# Changes to a minibinder against the sigma factor RpoE

Target, RNA polymerase sigma factor RpoE from Myxococcota: MTAFTRANLYVREVEGERSLPSFEAIYAAHARYVAGVVHRLLGDDGELDDIVQETFIDALEGLANLQDPSALRAWLVTVAVRRTRRILGRRRRRMLFAFWASDFAPRASDPRDRQAVDELYDVLSRLAPDLRIPWVLHRIEQLSLPETASACEVSLATAKRRIKEAEERIERRLGASPSVKTP

Starting design, a 67-residue minibinder: MEKYEIAHLEFLKELSKEENPGDEKTAYRVFDRVLDEVLASGLYTDQDLIGFGWLFVLELDKIEDNN

The two are predicted to dock like this:
């Protein structure tokens, strides 16, 4: 049974009780926003569609309890961040393994460079997900510090500390290149 | 059974003795300890070490999936 078919079965049961919005209506209203957030976290399209689909499936039980549109979006972002964090963690572990394994075997050559537009995401790819995610949410998506902390499921103090550490590492790597503005 | 699988089983055995085996930092510490023993033995090829490292990556994926 596909994720779409399972989601449709769940929504039909919930609609039988009260005036809850359908899954299709919720998806139509919020999927583009969620996809934008996830895309900025990932920096590419690789797992984007899968993360968005799974975000809405994971959020199904929470949808029955949320009527305020801003609370619904905040919840969807929290679920999307959990999924994205796992993907970024997998990517980073594989990158570190590749570096570790190169000590035992000849390695592939370096990748060719890109346009300057990729410079920020090259720096972000070197950050642990726990630093990268709150920085992107706060600086690029412009979530407040409390919203960022909530989406990352950490204390406000932890979110502030991680954003500060991420900012220092990003600025050190970008150096004296002021044309890359903080979002 | 391949040598890297034997090393992985030793890692899992040592990890299971820990107070918090589902903690990622604990898993790294135990892996480092078993890796030191594996290297000191002289019994493992570079290919065995790559396989041992890859199974550890997969175990870290499982640890994260359970959190």

The site was a helical stretch of the target with a basic end (Arg85, Arg86, Arg90, Arg93, Arg94) and an aromatic end (Phe97, Trp100, Phe104). The starting design, which served as the first lead, met it mainly through helix 3, with some help from helix 2. All structures and binding effects here, however plausible, were computed rather than measured.

## E24D/L60H/N67D

Note: E24D/L60H/N67D was expected to weaken the complex greatly. In the starting design, Glu24 formed a salt bridge with target Arg93, Leu60 lay against the same arginine, and Asn67 had a backbone hydrogen bond to target Arg86. The variant could not be placed reliably. Disturbing two partners of Arg93 may have been costly, but no change was isolated.

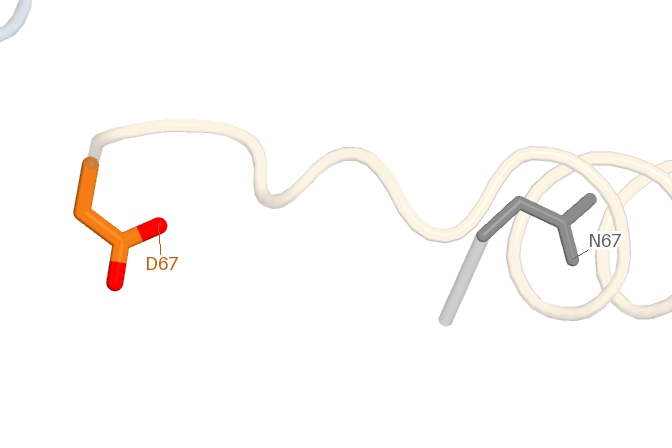
N67D laid onto the earlier pose, old side chain gray and new orange, with no target residue (blue in other close-ups) near enough to draw. Only one of the repeated predictions is pictured each time, with dashes for its possible hydrogen bonds; a bond that most other predictions lack is treated as absent in the text.

## D65Q

If tested, D65Q should come out far behind the current lead, according to the prediction. Binder Asp65 had paired with target Arg90, and with glutamine there, no dependable binding mode emerged. An amide can hydrogen-bond but carries no charge, which suggested that the charge mattered beside this cluster of arginines.

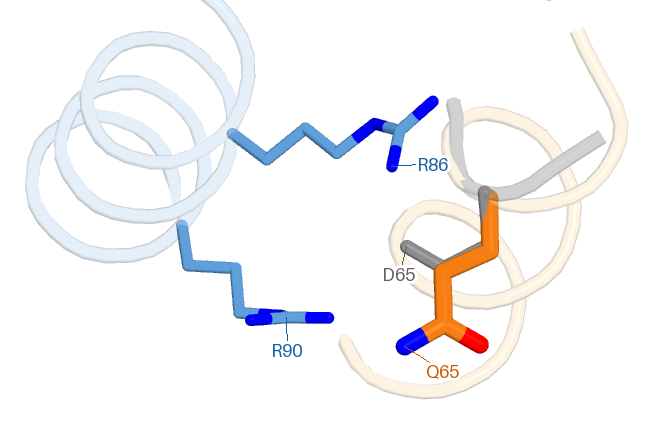
D65Q with target Arg86 and Arg90.

## V57A/L58V/L60F

The sequence containing V57A/L58V/L60F was predicted to bind far more loosely. Binder Val57 had rested on target Phe97 and Leu60 on target Arg93, while Leu58 grazed target Arg94. The variant's placement was uncertain. Trimming two side chains while enlarging a third could have spoiled the fit of helix 3.

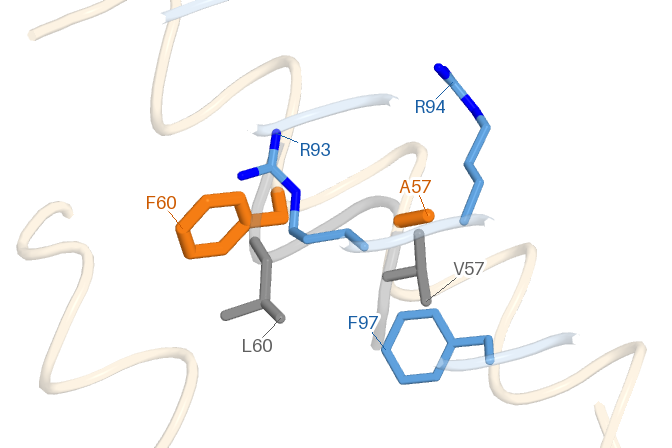
V57A and L60F with target Arg93, Arg94 and Phe97.

## G53A

The thing to know about G53A is that it weakened the modelled interaction. Binder Gly53 had only brushed target Phe97 and Trp100, and the alanine variant had no trustworthy pose. Having no side chain may let helix 3 approach those rings, leaving little room even for a methyl group.

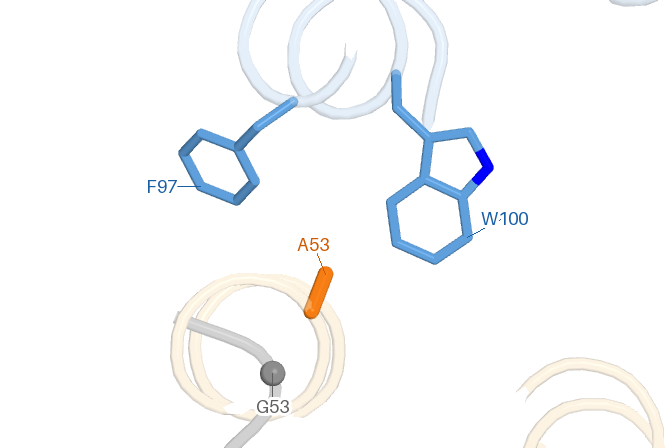
G53A with target Phe97 and Trp100.

## G53Y

G53Y was expected to weaken the complex severely. A tyrosine could in principle stack with target Phe97 or Trp100, which binder Gly53 skimmed, but no convincing complex resulted. The larger residue cost more than alanine had, consistent with crowding at this position.

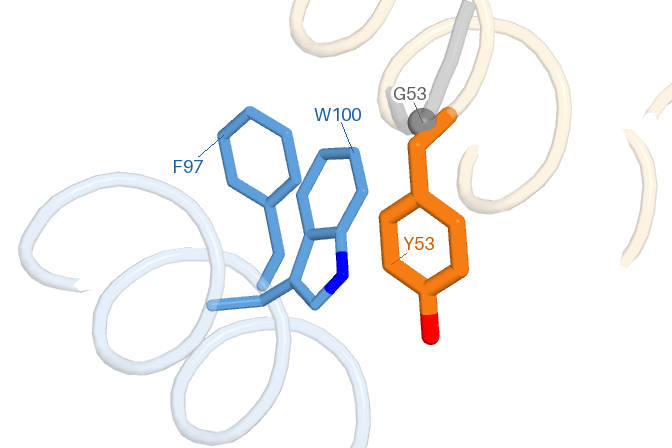
G53Y with target Phe97 and Trp100.

## L35R/I50Q/E64G

In a test, L35R/I50Q/E64G would be expected to fall far behind the current lead. Binder Leu35 had contacted target Trp100, Ile50 had skirted the aromatic patch, and Glu64 had bridged target Arg85 and Arg93 while leaning on Arg86. New contacts could not be assigned. The changes made two hydrophobic positions polar and swapped an acid for a poor helix former, any of which might have hurt.

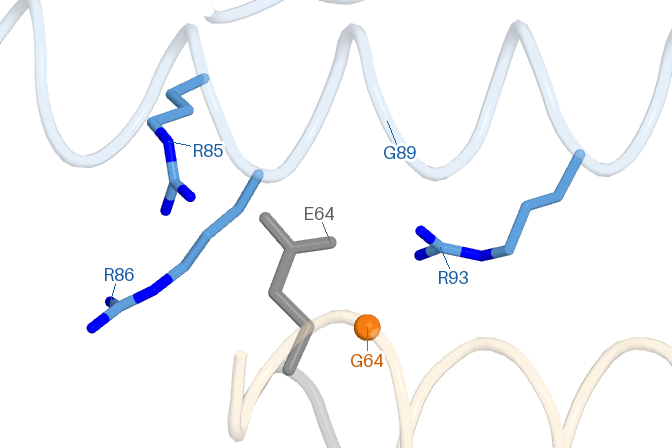
E64G with target Arg85, Arg86, Gly89 and Arg93.

## L39K

The sequence containing L39K was predicted to bind more tightly and became the current lead. Leu39, on binder helix 2, had made no lasting contact, whereas Lys39 lay against target Phe104. Elsewhere, binder Glu64 stopped packing against target Arg86. Lysine's long methylene chain can reach a ring while its charged tip stays in water, a possible reason for the gain.

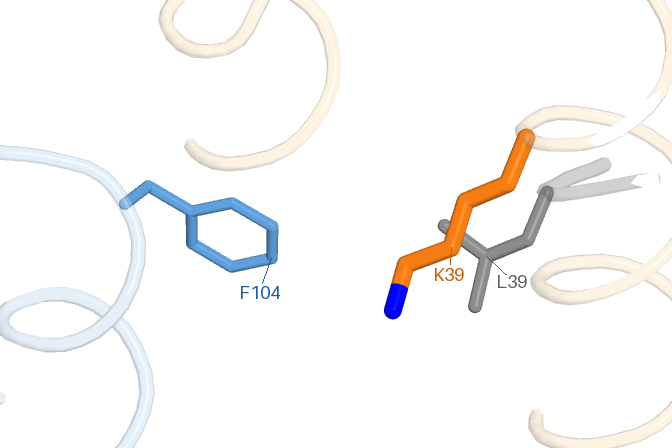
L39K with target Phe104.

## G22N/D32Q/E64D

The main point about G22N/D32Q/E64D is that it strengthened the predicted interaction, so all three changes joined L39K in the current lead. Binder Asp64 kept the salt bridges to target Arg85 and Arg93 and added packing against Arg93, while binder Asp65 lost a bridge to target Arg86. Binder positions 22, in a loop, and 32, in helix 2, had no stable target contact before or after. The shorter acid may have fitted better, but the gain could not be credited to it alone.

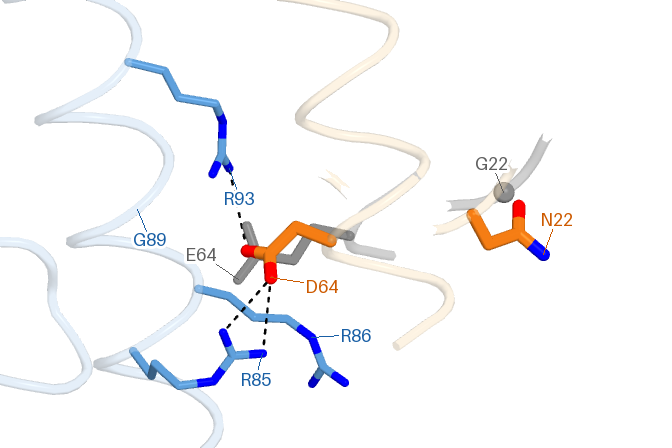
E64D and G22N with target Arg85, Arg86, Gly89 and Arg93.

## E24F/K39L/L60F

Note: E24F/K39L/L60F was expected to give a much weaker complex than the current lead. It removed the lysine that met target Phe104 and put bulky rings at binder positions 24 and 60, both near target Arg93. No reliable pose was found. Undoing L39K probably contributed, and losing an acid near the arginines may have too.

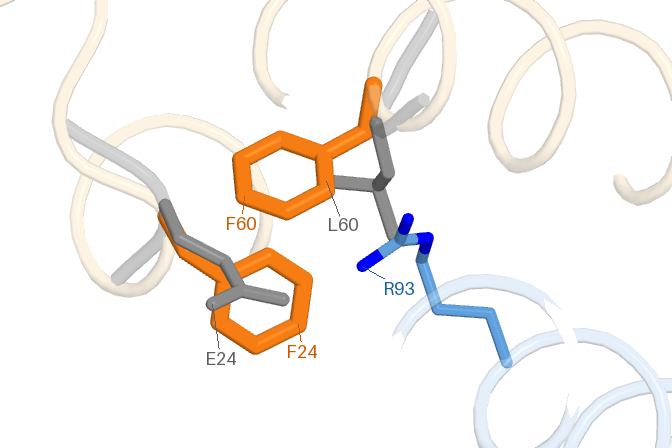
E24F and L60F laid onto the earlier pose, with target Arg93.

## D46L

If tested, D46L would be expected to trail the current lead by a wide margin. Leu46 on binder helix 3 touched target Phe104 as Asp46 had, but binder Lys39 lost its contact with that ring. Leucine might seem the more natural partner for phenylalanine. One possible explanation was that the aspartate helped hold Lys39 in place.

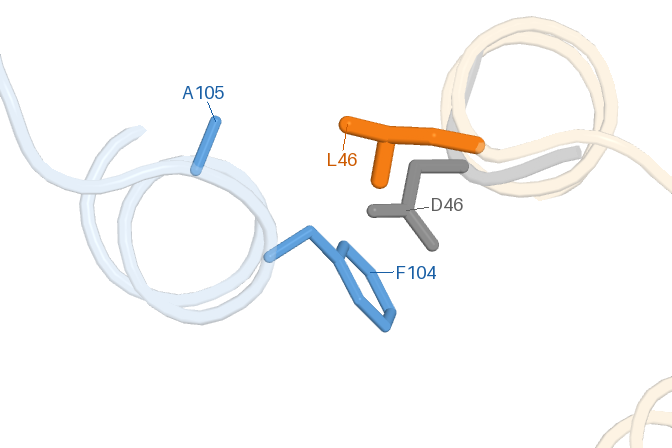
D46L with target Phe104 and Ala105.

## L49A

The sequence containing L49A was predicted to bind about as tightly as the current lead and was not carried forward. Ala49 on binder helix 3 still reached target Phe104, although binder Leu35 came away from target Trp100. The full bulk of leucine appeared dispensable at position 49.

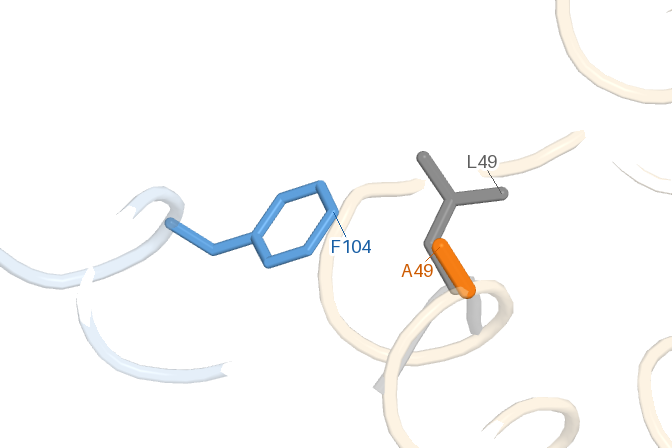
L49A with target Phe104.

## L58I

The thing to know about L58I is that it left the computed interaction essentially alone, and the current lead kept Leu58. Both isomers made only glancing contact with target Arg94. Moving a branch point at the margin of the interface presumably altered little.

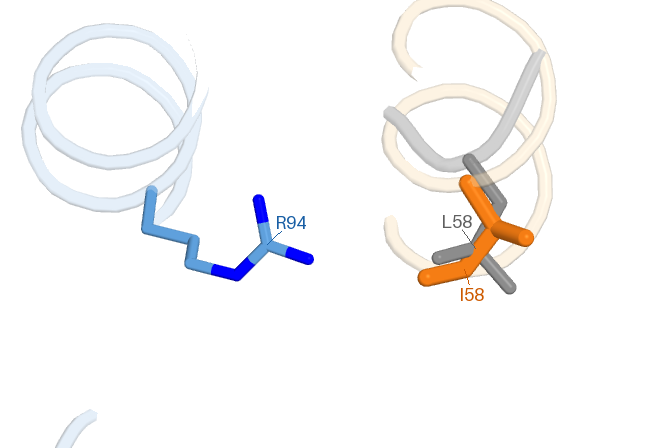
L58I with target Arg94.

## E24Q

E24Q was expected to weaken the complex sharply. By this stage Glu24, on binder helix 2, only grazed target Arg93. Gln24 did the same, and binder Asp65 gained a backbone hydrogen bond to target Arg86, so the contacts did not explain the loss. Longer-range attraction between the acid and the basic patch may have mattered.

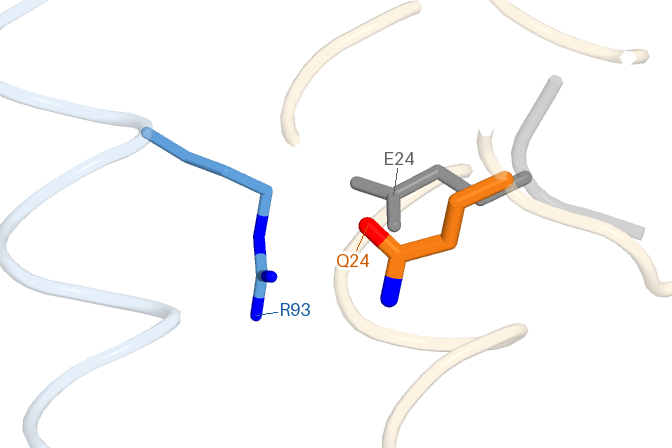
E24Q with target Arg93.

## L35D/E59Q/D64E

Put to a test, L35D/E59Q/D64E would be expected to finish far behind the current lead. Binder Asp35 lost the contact leucine had made with target Trp100, and binder Lys39 left target Phe104. Binder Glu64 kept the bridge to target Arg85 but exchanged Arg93 for packing and a backbone hydrogen bond with Arg86. Binder position 59 remained without a stable contact. Replacing a hydrophobic partner of Trp100 with an acid was a plausible cause, though not an isolated one.

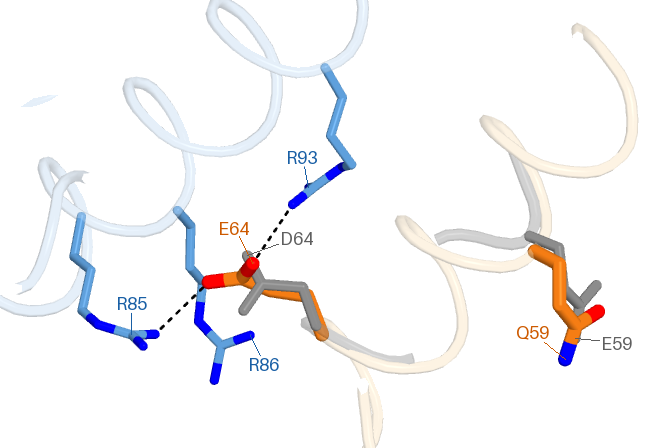
D64E and E59Q with target Arg85, Arg86 and Arg93.

## D64V

The sequence containing D64V was predicted to bind more loosely. Binder Val64 still lay against target Arg93 but could not form the aspartate's salt bridges to Arg85 and Arg93. Binder Asp65 gained a bridge to target Arg86, and binder Asp61 lost its packing with target Arg90. Nonpolar contact apparently could not replace the charge.

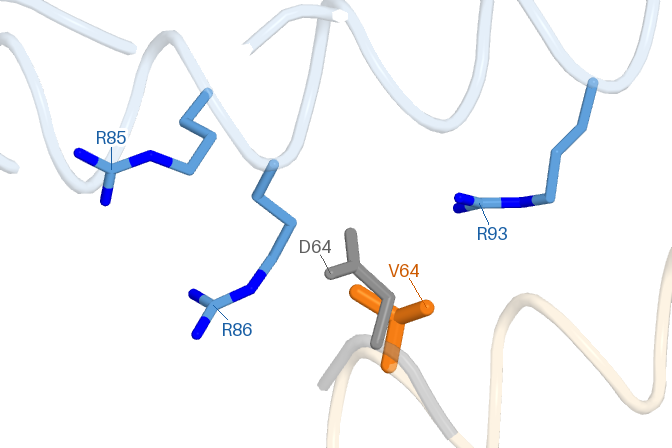
D64V with target Arg85, Arg86 and Arg93.

## F31K/I50V/D65W

The main point about F31K/I50V/D65W is that it greatly weakened the modelled interaction. In the current lead, Phe31 met target Trp100, Ile50 met target Phe104, and Asp65 paired with target Arg90. The variant adopted a different pose, in which Lys31 bridged to target Asp113 and neither Val50 nor Trp65 held a contact. Losing anchors at both ends of the site may have let the binder shift.

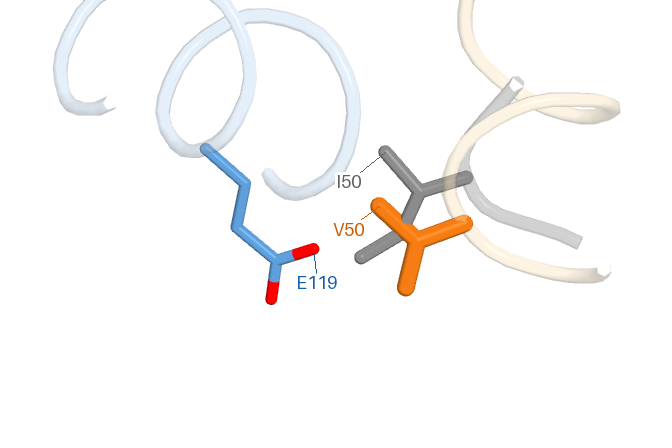
I50V with target Glu119, the old binder laid onto the new pose.

## I50V

Note: I50V alone was expected to leave the complex about unchanged, and it was not adopted. Binder Val50 kept isoleucine's contact with target Phe104 and also nestled against Ala101. A smaller branched side chain seemed sufficient, which pointed to F31K, D65W or the combination as the source of the previous loss.

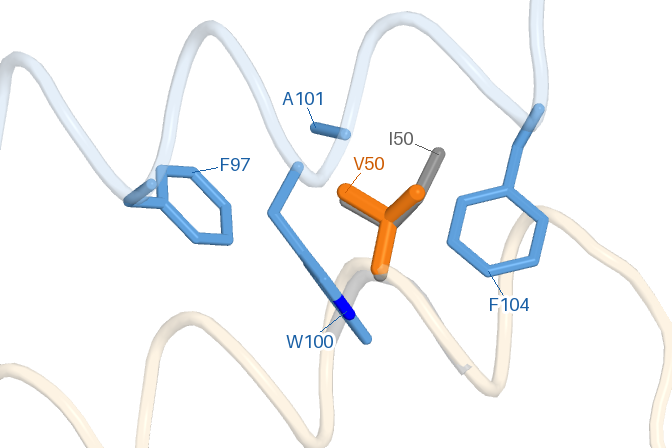
I50V with target Phe97, Trp100, Ala101 and Phe104.

## K39Y/I50M/D65Y

If tested, K39Y/I50M/D65Y would be expected to land far behind the current lead. It replaced two partners of target Phe104, binder Lys39 and Ile50, along with the acid that paired with target Arg90. The resulting complex was too uncertain to interpret. The loss agreed with the other variants lacking Asp65, but all three changes could have contributed.

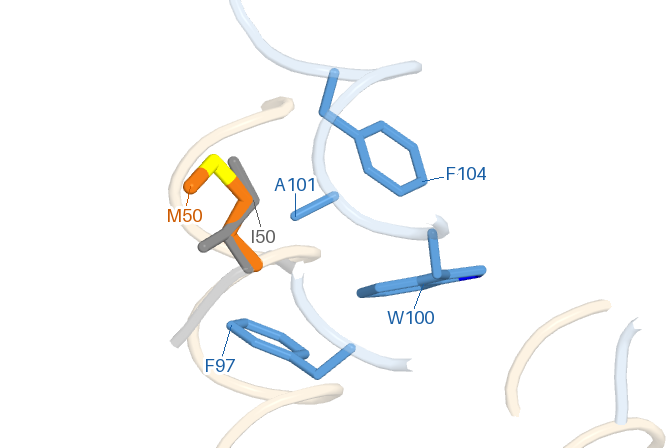
I50M with target Phe97, Trp100, Ala101 and Phe104.

## Final design: G22N/D32Q/L39K/E64D

The best design carried G22N/D32Q/L39K/E64D. It had a confidently modelled interface and was predicted to bind far better than the starting design.

Final sequence: MEKYEIAHLEFLKELSKEENPNDEKTAYRVFQRVLDEVKASGLYTDQDLIGFGWLFVLELDKIDDNN

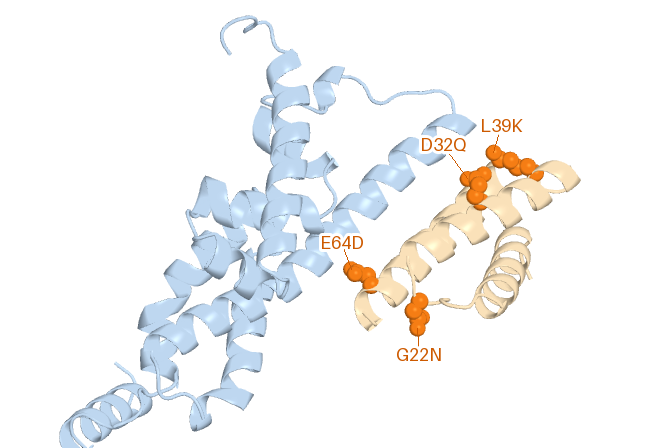
The final complex, target pale blue and binder pale orange, with side chains that differ from the start as orange spheres.

## What this target wants from a binder

At the basic end, the predictions favored acids on the binder: Asp61 for target Arg93 and Arg94, Asp64 for target Arg85 and Arg93, Asp65 for target Arg90, and Glu24 nearby. Single changes that removed the charge at 24, 64 or 65 all weakened predicted binding. Asp61 was never varied, so its role rested on contacts alone.

Along the rest of the site, the favored design relied on packing. Binder Phe31 and Leu35 covered target Trp100, Trp54 and Val57 covered target Phe97, and Leu60 lay along target Arg93, though none was changed on its own. Around target Phe104, the predictions preferred binder Lys39 and Asp46 to leucine, and tolerated Ala49 or Val50.

The predictions argued against neutralizing the acids facing the arginines, enlarging binder Gly53, or assuming that a more hydrophobic residue would always suit an aromatic neighbor.